# Reading a minibinder interface on a DUF4154 protein

The surface this binder covers is a patch of helices, rich in leucine and tyrosine and bordered by positively charged side chains and short strands. It belongs to a DUF4154 domain-containing protein from Pseudodesulfovibrio. Every structure and outcome here is computed, and none is measured.

Target sequence: MGMLRPLLLAFLAWAVLCPARPAPAEDRLTATPDQLRALYVQRLVKYVAWPDGAGPAPGEPFIVAATDPARLRPYFPATDQGAGPHFRLVRWPADCDVLVLAGASRREAAAILKRVADKPVLTITQDPDGPALGAVVNFYMRGGRLKLEVGLGAARRAGLSVSSRLLQLARVHGGGPRE

Starting minibinder, 63 residues: QEYEFAFSEQQKKVFNFVFDVLAANGGNEDFYFSEEDEKEFRKRFHDPEAEKFLEFLLEQFRQ

This is the structural model for those sequences.
Amino acid sequence: MGMLRPLLLAFLAWAVLCPARPAPAEDRLTATPDQLRALYVQRLVKYVAWPDGAGPAPGEPFIVAATDPARLRPYFPATDQGAGPHFRLVRWPADCDVLVLAGASRREAAAILKRVADKPVLTITQDPDGPALGAVVNFYMRGGRLKLEVGLGAARRAGLSVSSRLLQLARVHGGGPRE
Amino acid sequence: QEYEFAFSEQQKKVFNFVFDVLAANGGNEDFYFSEEDEKEFRKRFHDPEAEKFLEFLLEQFRQ
Repeated sequence: MGMLRPLLLAFLAWAVLCPARPAPAEDRLTATPDQLRALYVQRLVKYVAWPDGAGPAPGEPFIVAATDPARLRPYFPATDQGAGPHFRLVRWPADCDVLVLAGASRREAAAILKRVADKPVLTITQDPDGPALGAVVNFYMRGGRLKLEVGLGAARRAGLSVSSRLLQLARVHGGGPRE
Repeated sequence: QEYEFAFSEQQKKVFNFVFDVLAANGGNEDFYFSEEDEKEFRKRFHDPEAEKFLEFLLEQFRQ
């Protein structure tokens, strides 16, 4: 029942019926990594549990700190977007539930990750070494597509519980027998 | 330097729908999006732009 593959065949059949294949670049959506990361961040918190006494209280927003909040601000809605979780974006340093380190130098990210490693903070990087630096979530590129990676050791140190459903979507760092 | 457009609220809802479906269905090889998932999608989303965004997202989640 893997229906994603039949979608490719349907596209080929559709292309045969059209007078000419539409120019793919003109009809295709494009997105920057910043746009996609913002969407991922806003949804993935559904799949992470903070320990008792941490994370937002019911009805309160997640506090999202960023080292470069200007890159994220256009993509974090200011108000009520249905029943989903709400977010408040702030500049690092600040107490937070989520910390986005996109735009930080590797040295800066490493220092910050060490500083918050034992705190109940969902740390997010986009760096080839992000998981090794102690990030709970890392974004990486494969085949031109933005992908998720989860550092299980970092999640454990932060006291965060990551749903097995999120792990199904992600590459797992430190996922050997010991995990 | 050029600013990219922000996703619309409809596009955010489509993203959340797809993310949740793929997380529930599992698998790191090919993400599964069934005929039943397509029916549920079409119940919630009726416009061509939502369908274009669905295609974009399924490509982004492909291995």

At the start, the binder's first helix lies across the target's Leu39, Tyr40, Arg43 and Tyr47, while its third helix meets the target's Leu29, Leu36 and Arg145. Each candidate is made from the best design so far and compared with it. Mutations are always in the binder.

## 1. Phe33Leu

Does Phe33Leu favour or disfavour binding to the target? It is predicted to do neither. Binder Phe33 sits in a loop and only grazes the target's Leu4, and leucine makes no lasting contact there. The pose shifts, but there seems to be little to lose. The starting design stays.

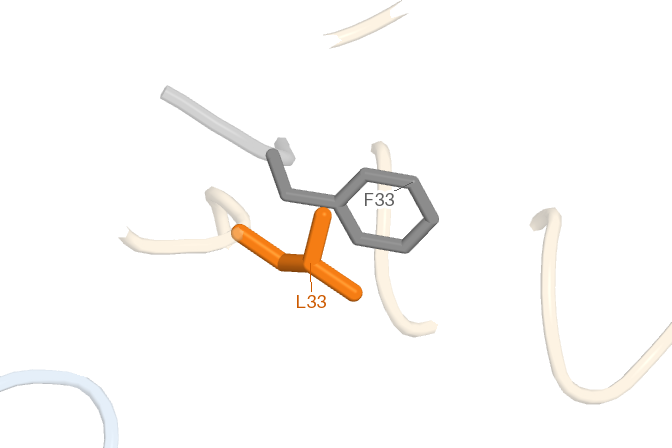
Phe33Leu, with the old side chain gray and the new one orange; target residues, blue in these close-ups, are too distant to appear. These views use one predicted model apiece and draw its polar contacts as dashes; a bond that most other predictions lack is treated as absent in the text.

## 2. Phe19Val

Is the Phe19Val variant predicted to bind more strongly? No, it appears to bind far more weakly, and is set aside. From the binder's first helix, Phe19 reaches the target's Tyr40, Arg43, Tyr47, Leu166 and Leu169. Valine keeps only Tyr40 and Arg43, and the binder shifts, losing its backbone hydrogen bond to target Lys147. Valine is hydrophobic too, but is probably too short to bridge these target helices.

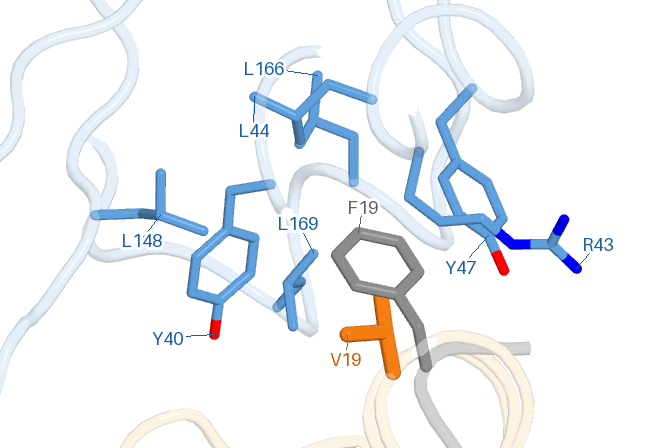
Phe19Val among target Tyr40, Arg43, Tyr47, Leu166 and Leu169.

## 3. Asp30Asn

Does Asp30Asn show enhanced predicted affinity over the best design so far? No, it is comparable, and is not kept. Neither side chain at this loop position holds a contact with the target, which may be why removing the charge matters so little.

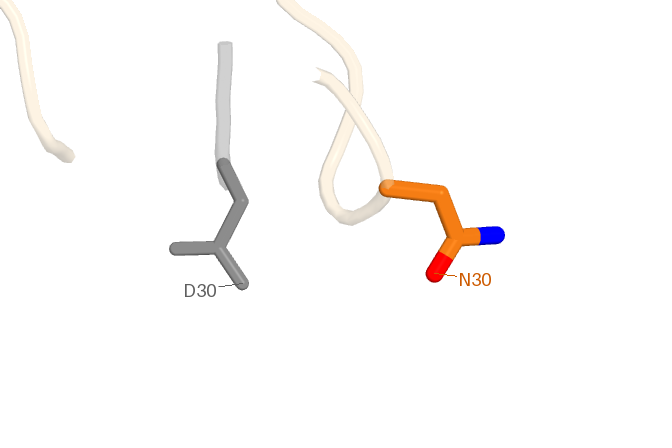
Asp30Asn, with the old binder laid onto the new pose and no target residue close enough to draw.

## 4. Glu4Asp + Glu35Gln + Phe61Leu

What does Glu4Asp + Glu35Gln + Phe61Leu do for binding? It is predicted to disfavour it, and is dropped. In the binder's third helix, Phe61 rests against target Tyr40, whereas leucine only brushes Tyr40, Arg145 and Lys147. Binder position 4 loses its faint touch on target Gln35 and Tyr75, position 35 is unengaged either way, and the pose moves. Losing the aromatic ring is a plausible cause, though it is not tested alone.

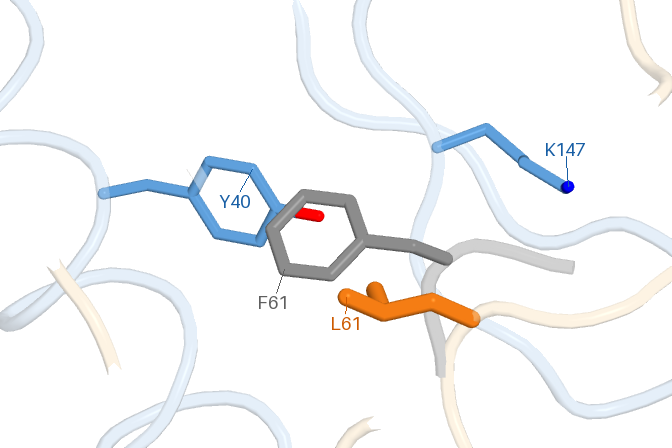
Phe61Leu beside target Tyr40 and Lys147.

## 5. Asn16His + Phe19Gln + Phe33Thr

Should we expect Asn16His + Phe19Gln + Phe33Thr to bind more strongly? No, it is predicted to bind far more weakly, with no reliable placement on the target, and is discarded. Binder Asn16 originally lies against target Arg43, and Phe33 is peripheral. Polar glutamine would poorly replace Phe19 among the target's tyrosines and leucines. Candidate 2 makes that the leading suspect, without clearing the others.

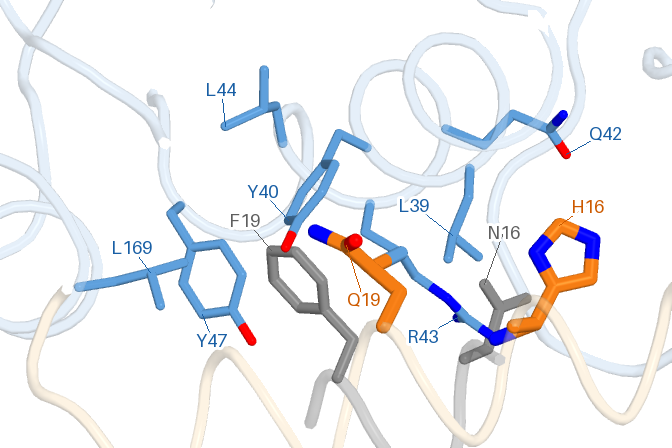
Phe19Gln and Asn16His near target Leu39, Tyr40, Arg43, Tyr47 and Leu169.

## 6. Phe15Thr + Glu35Ala + Arg62Leu

Does Phe15Thr + Glu35Ala + Arg62Leu enhance computed affinity? No, it is greatly diminished, the binding mode becomes uncertain, and the mutations are dropped. Binder Phe15 covers target Leu39 and Tyr40, which a small, polar threonine could hardly do. Binder Glu35 has no steady partner. Replacing Arg62 removes a positive charge near target Arg145, but any benefit is hidden in the combined result.

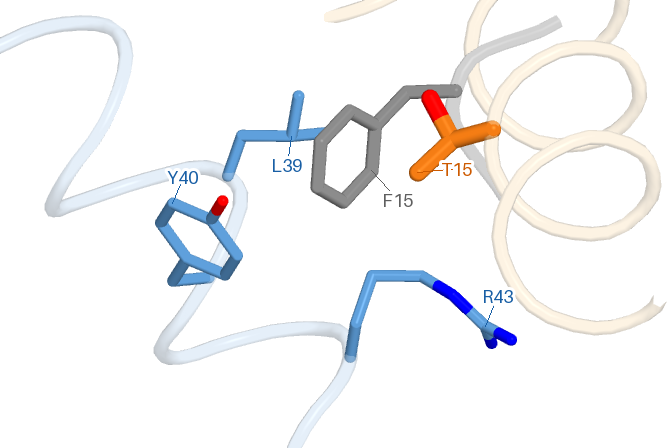
Phe15Thr facing target Leu39, Tyr40 and Arg43.

## 7. Ala23Trp + Asp30Glu + Phe56Tyr

Is binding favoured or disfavoured by Ala23Trp + Asp30Glu + Phe56Tyr? It is strongly disfavoured in the prediction, which finds no trustworthy pose, so the starting design stays. Binder Ala23 nestles against target Tyr47, Arg165 and Leu169, where tryptophan may not fit. Tyrosine at binder position 56 would bring a hydroxyl to the nonpolar Leu29, Ala31 and Leu36 of the target. Either could hurt, while binder Asp30 has no steady contact to lose.

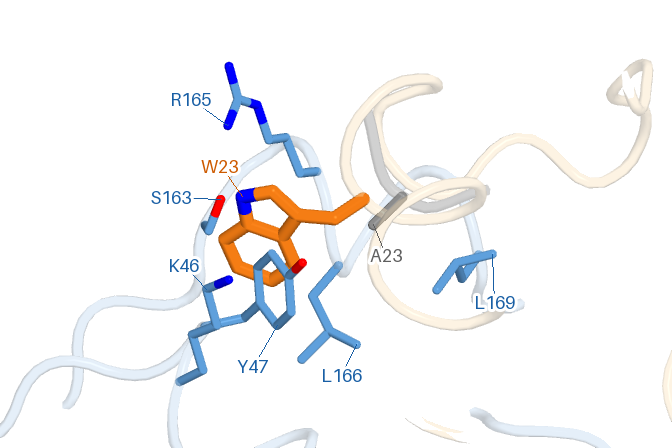
Ala23Trp, laid onto the earlier design's pose, near target Tyr47, Arg165, Leu166 and Leu169.

## 8. Ala6Gln + Glu55Ala + Phe61Leu

Is Ala6Gln + Glu55Ala + Phe61Leu predicted to bind more tightly? No, it appears to bind more weakly, and is not kept. Binder Ala6 sits against target Tyr75, but glutamine only skims Pro74 in a shifted pose. Binder position 55 stays unengaged. Phe61Leu has now appeared in two weaker candidates, yet here the leucine still meets target Tyr40, so its share of the blame is unclear.

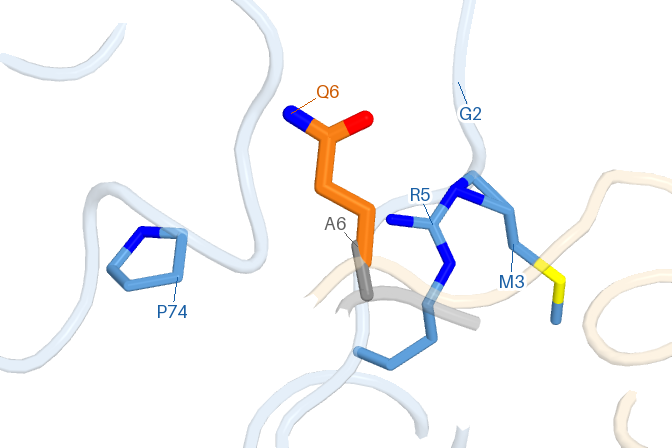
Ala6Gln near target Pro74 and Met3, with the old binder laid onto the new pose.

## 9. Phe53His

Does Phe53His raise predicted affinity above the best design so far? No, the two are comparable, and phenylalanine stays. Both rings lean on target Leu29 from the binder's third helix, suggesting that a more polar ring can serve here. The pose shifts and binder Lys12 gains a hydrogen bond to target Gln42, with no clear net benefit.

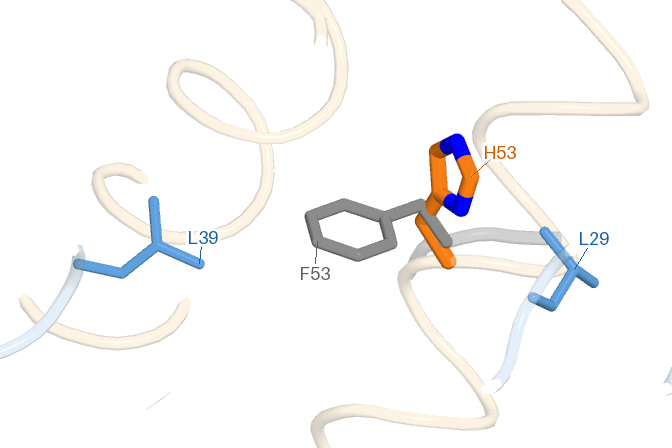
Phe53His with target Leu29 and Leu39.

## 10. Glu9Lys + Lys12Trp + Tyr32Ile

How does Glu9Lys + Lys12Trp + Tyr32Ile affect binding? It is predicted to disfavour it heavily, leaving no dependable pose, and is set aside. Of these binder residues, only Lys12 has a steady contact, against target Leu39. A rigid tryptophan might crowd a space that flexible lysine fits, but the contacts cannot identify the cause.

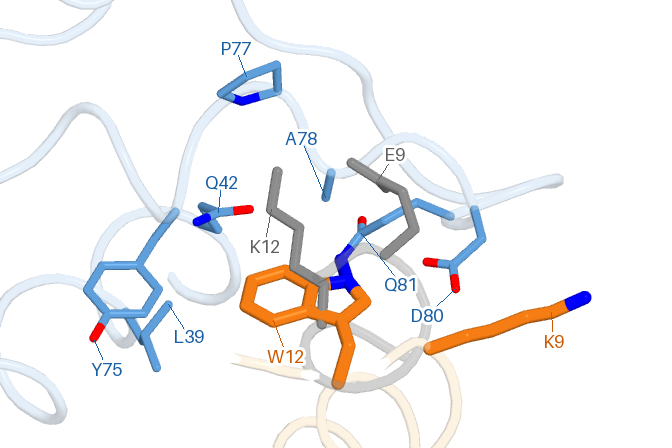
Lys12Trp and Glu9Lys near target Leu39, Gln42, Tyr75 and Asp80.

## 11. Phe5Leu

Is the Phe5Leu variant expected to bind more strongly? Yes, it appears to, and becomes the best design so far. In a loop near the binder's N-terminus, Phe5 contributes a backbone hydrogen bond to target Gln35. Leucine instead settles against target Pro74, and binder Phe56 gains contact with target Thr30. The smaller hydrophobic side chain may fit this edge more easily.

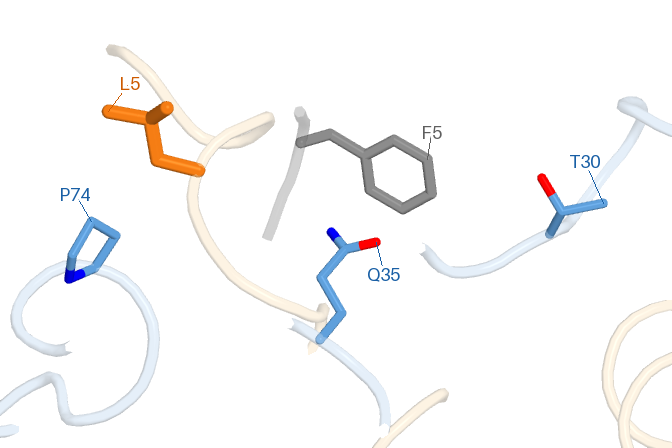
Phe5Leu among target Thr30, Gln35 and Pro74.

## 12. Gln60Ala

Does Gln60Ala show enhanced computed affinity? No, it is sharply diminished, so glutamine stays. From the binder's third helix, Gln60 lies against target Leu36 and Arg145, whereas alanine scarcely reaches Arg145. Farther away, binder Phe19 loses target Leu166, and a backbone hydrogen bond to target Gln168 disappears. A side chain that fills this space seems to steady the wider interface.

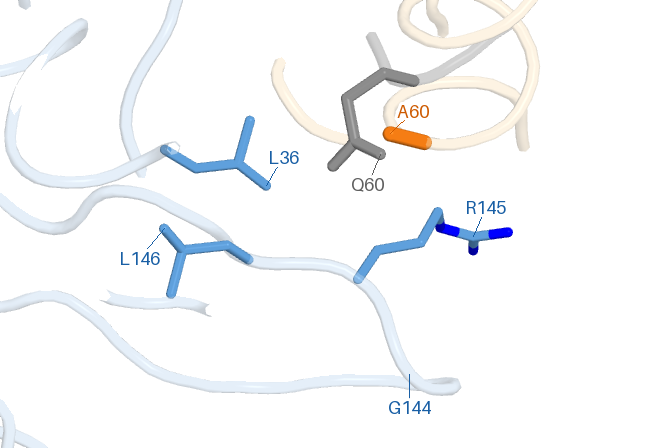
Gln60Ala beside target Leu36, Arg145 and Leu146.

## 13. Ala23Arg + Lys52Gly + Phe61Tyr

Does Ala23Arg + Lys52Gly + Phe61Tyr help or hinder binding? It is predicted to hinder it severely, with no credible pose, and is discarded. Arginine at binder position 23 would put bulk and positive charge near target Arg165. Glycine removes the side chain that meets target Leu29 and may loosen the binder's third helix, while tyrosine alters the ring facing target Tyr40. This echoes the enlargement of Ala23 in candidate 7, though neither candidate isolates it.

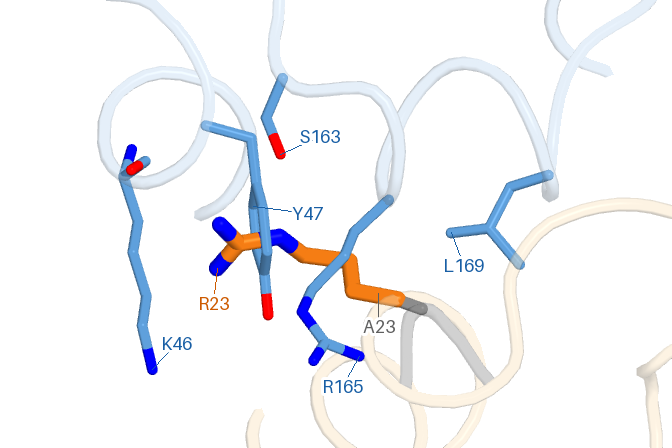
Ala23Arg, laid onto the earlier design's pose, near target Lys46, Tyr47, Arg165 and Leu169.

## 14. Tyr3Arg

Is Tyr3Arg predicted to bind the target more strongly? Yes, it appears to bind more strongly, and is carried forward alongside Phe5Leu. Tyr3, in the binder's first strand, has no steady target contact. Arginine forms a salt bridge with target Asp27 and lies along Leu29, while its backbone hydrogen-bonds to the backbones of Arg28 and Thr30. Binder Gln1 joins this pairing, and binder Glu2 forms a salt bridge with target Arg28. Complementary charges plausibly align the two strands, extending the interface.

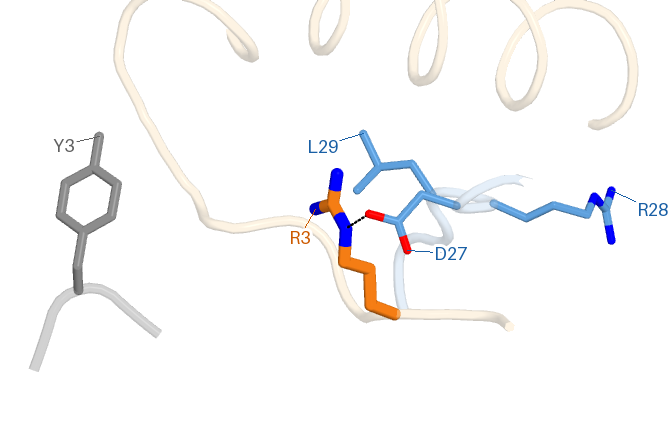
Tyr3Arg beside target Asp27, Arg28 and Leu29, with the old binder laid onto the new pose.

## 15. Phe7Met

Does Phe7Met improve on the predicted affinity of the best design so far? No, affinity is diminished, and phenylalanine stays. Binder Phe7, in the loop after the first strand, contacts target Leu39 and Tyr75. Methionine meets Leu29 instead, the pose shifts, and binder Gln1 and Glu2 lose their hold on target Arg28. The ring may anchor the loop so that the strand can pair.

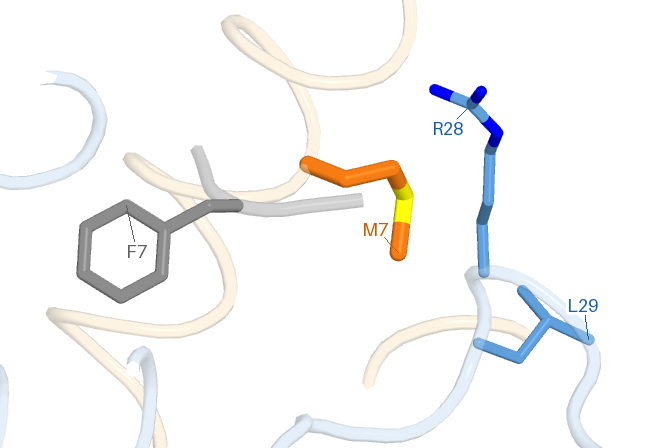
Phe7Met near target Arg28 and Leu29, with the old binder laid onto the new pose.

## 16. Arg3Ala

Is Arg3Ala favourable or unfavourable for binding? It is predicted to be unfavourable, so arginine stays. Alanine loses the salt bridge to target Asp27, and the backbone pairing with Arg28 and Thr30 goes too as the pose shifts. Since neither tyrosine nor alanine engages the target here, even those backbone bonds seem to depend on arginine's reach and charge.

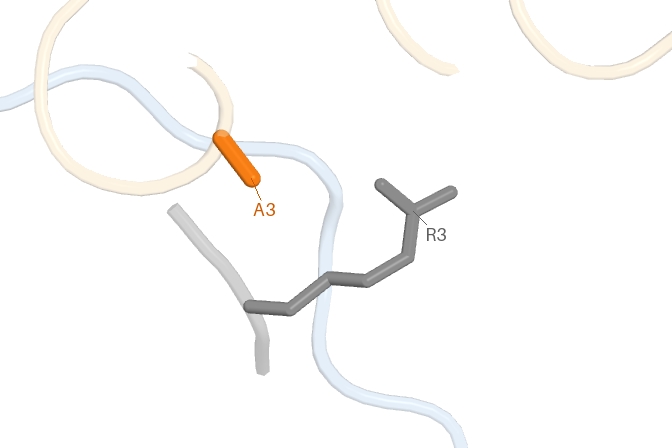
Arg3Ala, with the old binder laid onto the new pose and no target residue near enough to show.

## 17. Lys52Leu + Glu59Asp + Gln60His

Is Lys52Leu + Glu59Asp + Gln60His predicted to bind more strongly? Yes, it appears to, and all three mutations, in the binder's third helix, are kept. Leu52 still lies against target Asp27 and Leu29, though lysine's salt bridge to Asp27 is gone. Asp59 preserves the salt bridge and backbone hydrogen bond to target Arg145. His60 gives up target Leu36 but keeps glutamine's hydrogen bond to the Leu146 backbone, and adds one to Tyr40 and another, through its own backbone, to Lys147. Histidine's new bonds are an attractive explanation, but the credit belongs to the set.

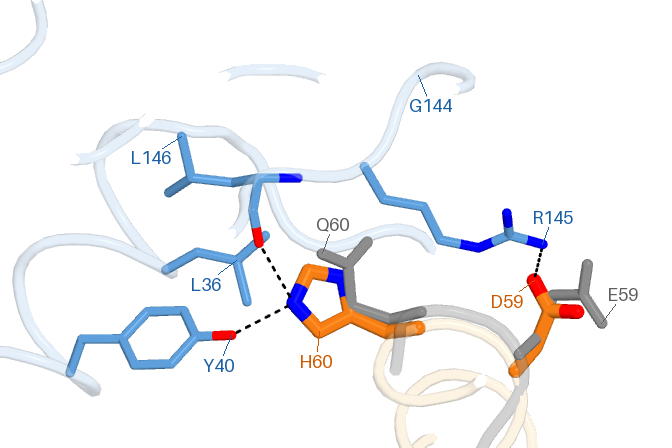
Gln60His and Glu59Asp among target Leu36, Tyr40, Arg145 and Leu146.

## What this target wants

The best design overall is candidate 17, carrying Tyr3Arg + Phe5Leu + Lys52Leu + Glu59Asp + Gln60His. It has a confidently modelled interface and is predicted to bind far better than the start.

Final sequence: QERELAFSEQQKKVFNFVFDVLAANGGNEDFYFSEEDEKEFRKRFHDPEAELFLEFLLDHFRQ

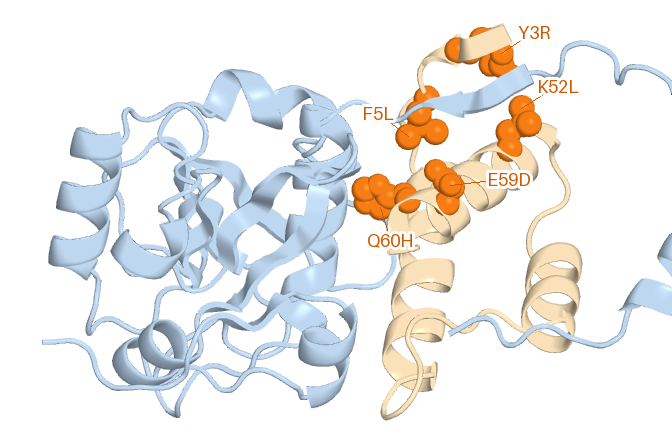
The whole final complex, with the target pale blue, the binder pale orange and side chains that differ from the start as orange spheres.

The predictions favour a hydrophobic centre, above all a large ring at binder position 19 spanning target Tyr40, Tyr47, Leu166 and Leu169. Binder Phe15, Phe56 and Phe61 add packing, and Ala23 fits closely, although these are only changed in combinations. Binder Asp20, never mutated, offers negative charge to target Arg43 and Lys46.

At one edge, they favour a binder strand paired with the target's, with Arg3 facing target Asp27, supported by binder Leu5 and Phe7. At the other, they favour a substantial hydrogen-bonding side chain at binder position 60, histidine in the best design, beside an acidic residue 59 facing target Arg145.

The changes to avoid, on these predictions, are shrinking binder positions 3, 19 or 60, replacing the ring at 7 with methionine and, less certainly, adding bulk at 23.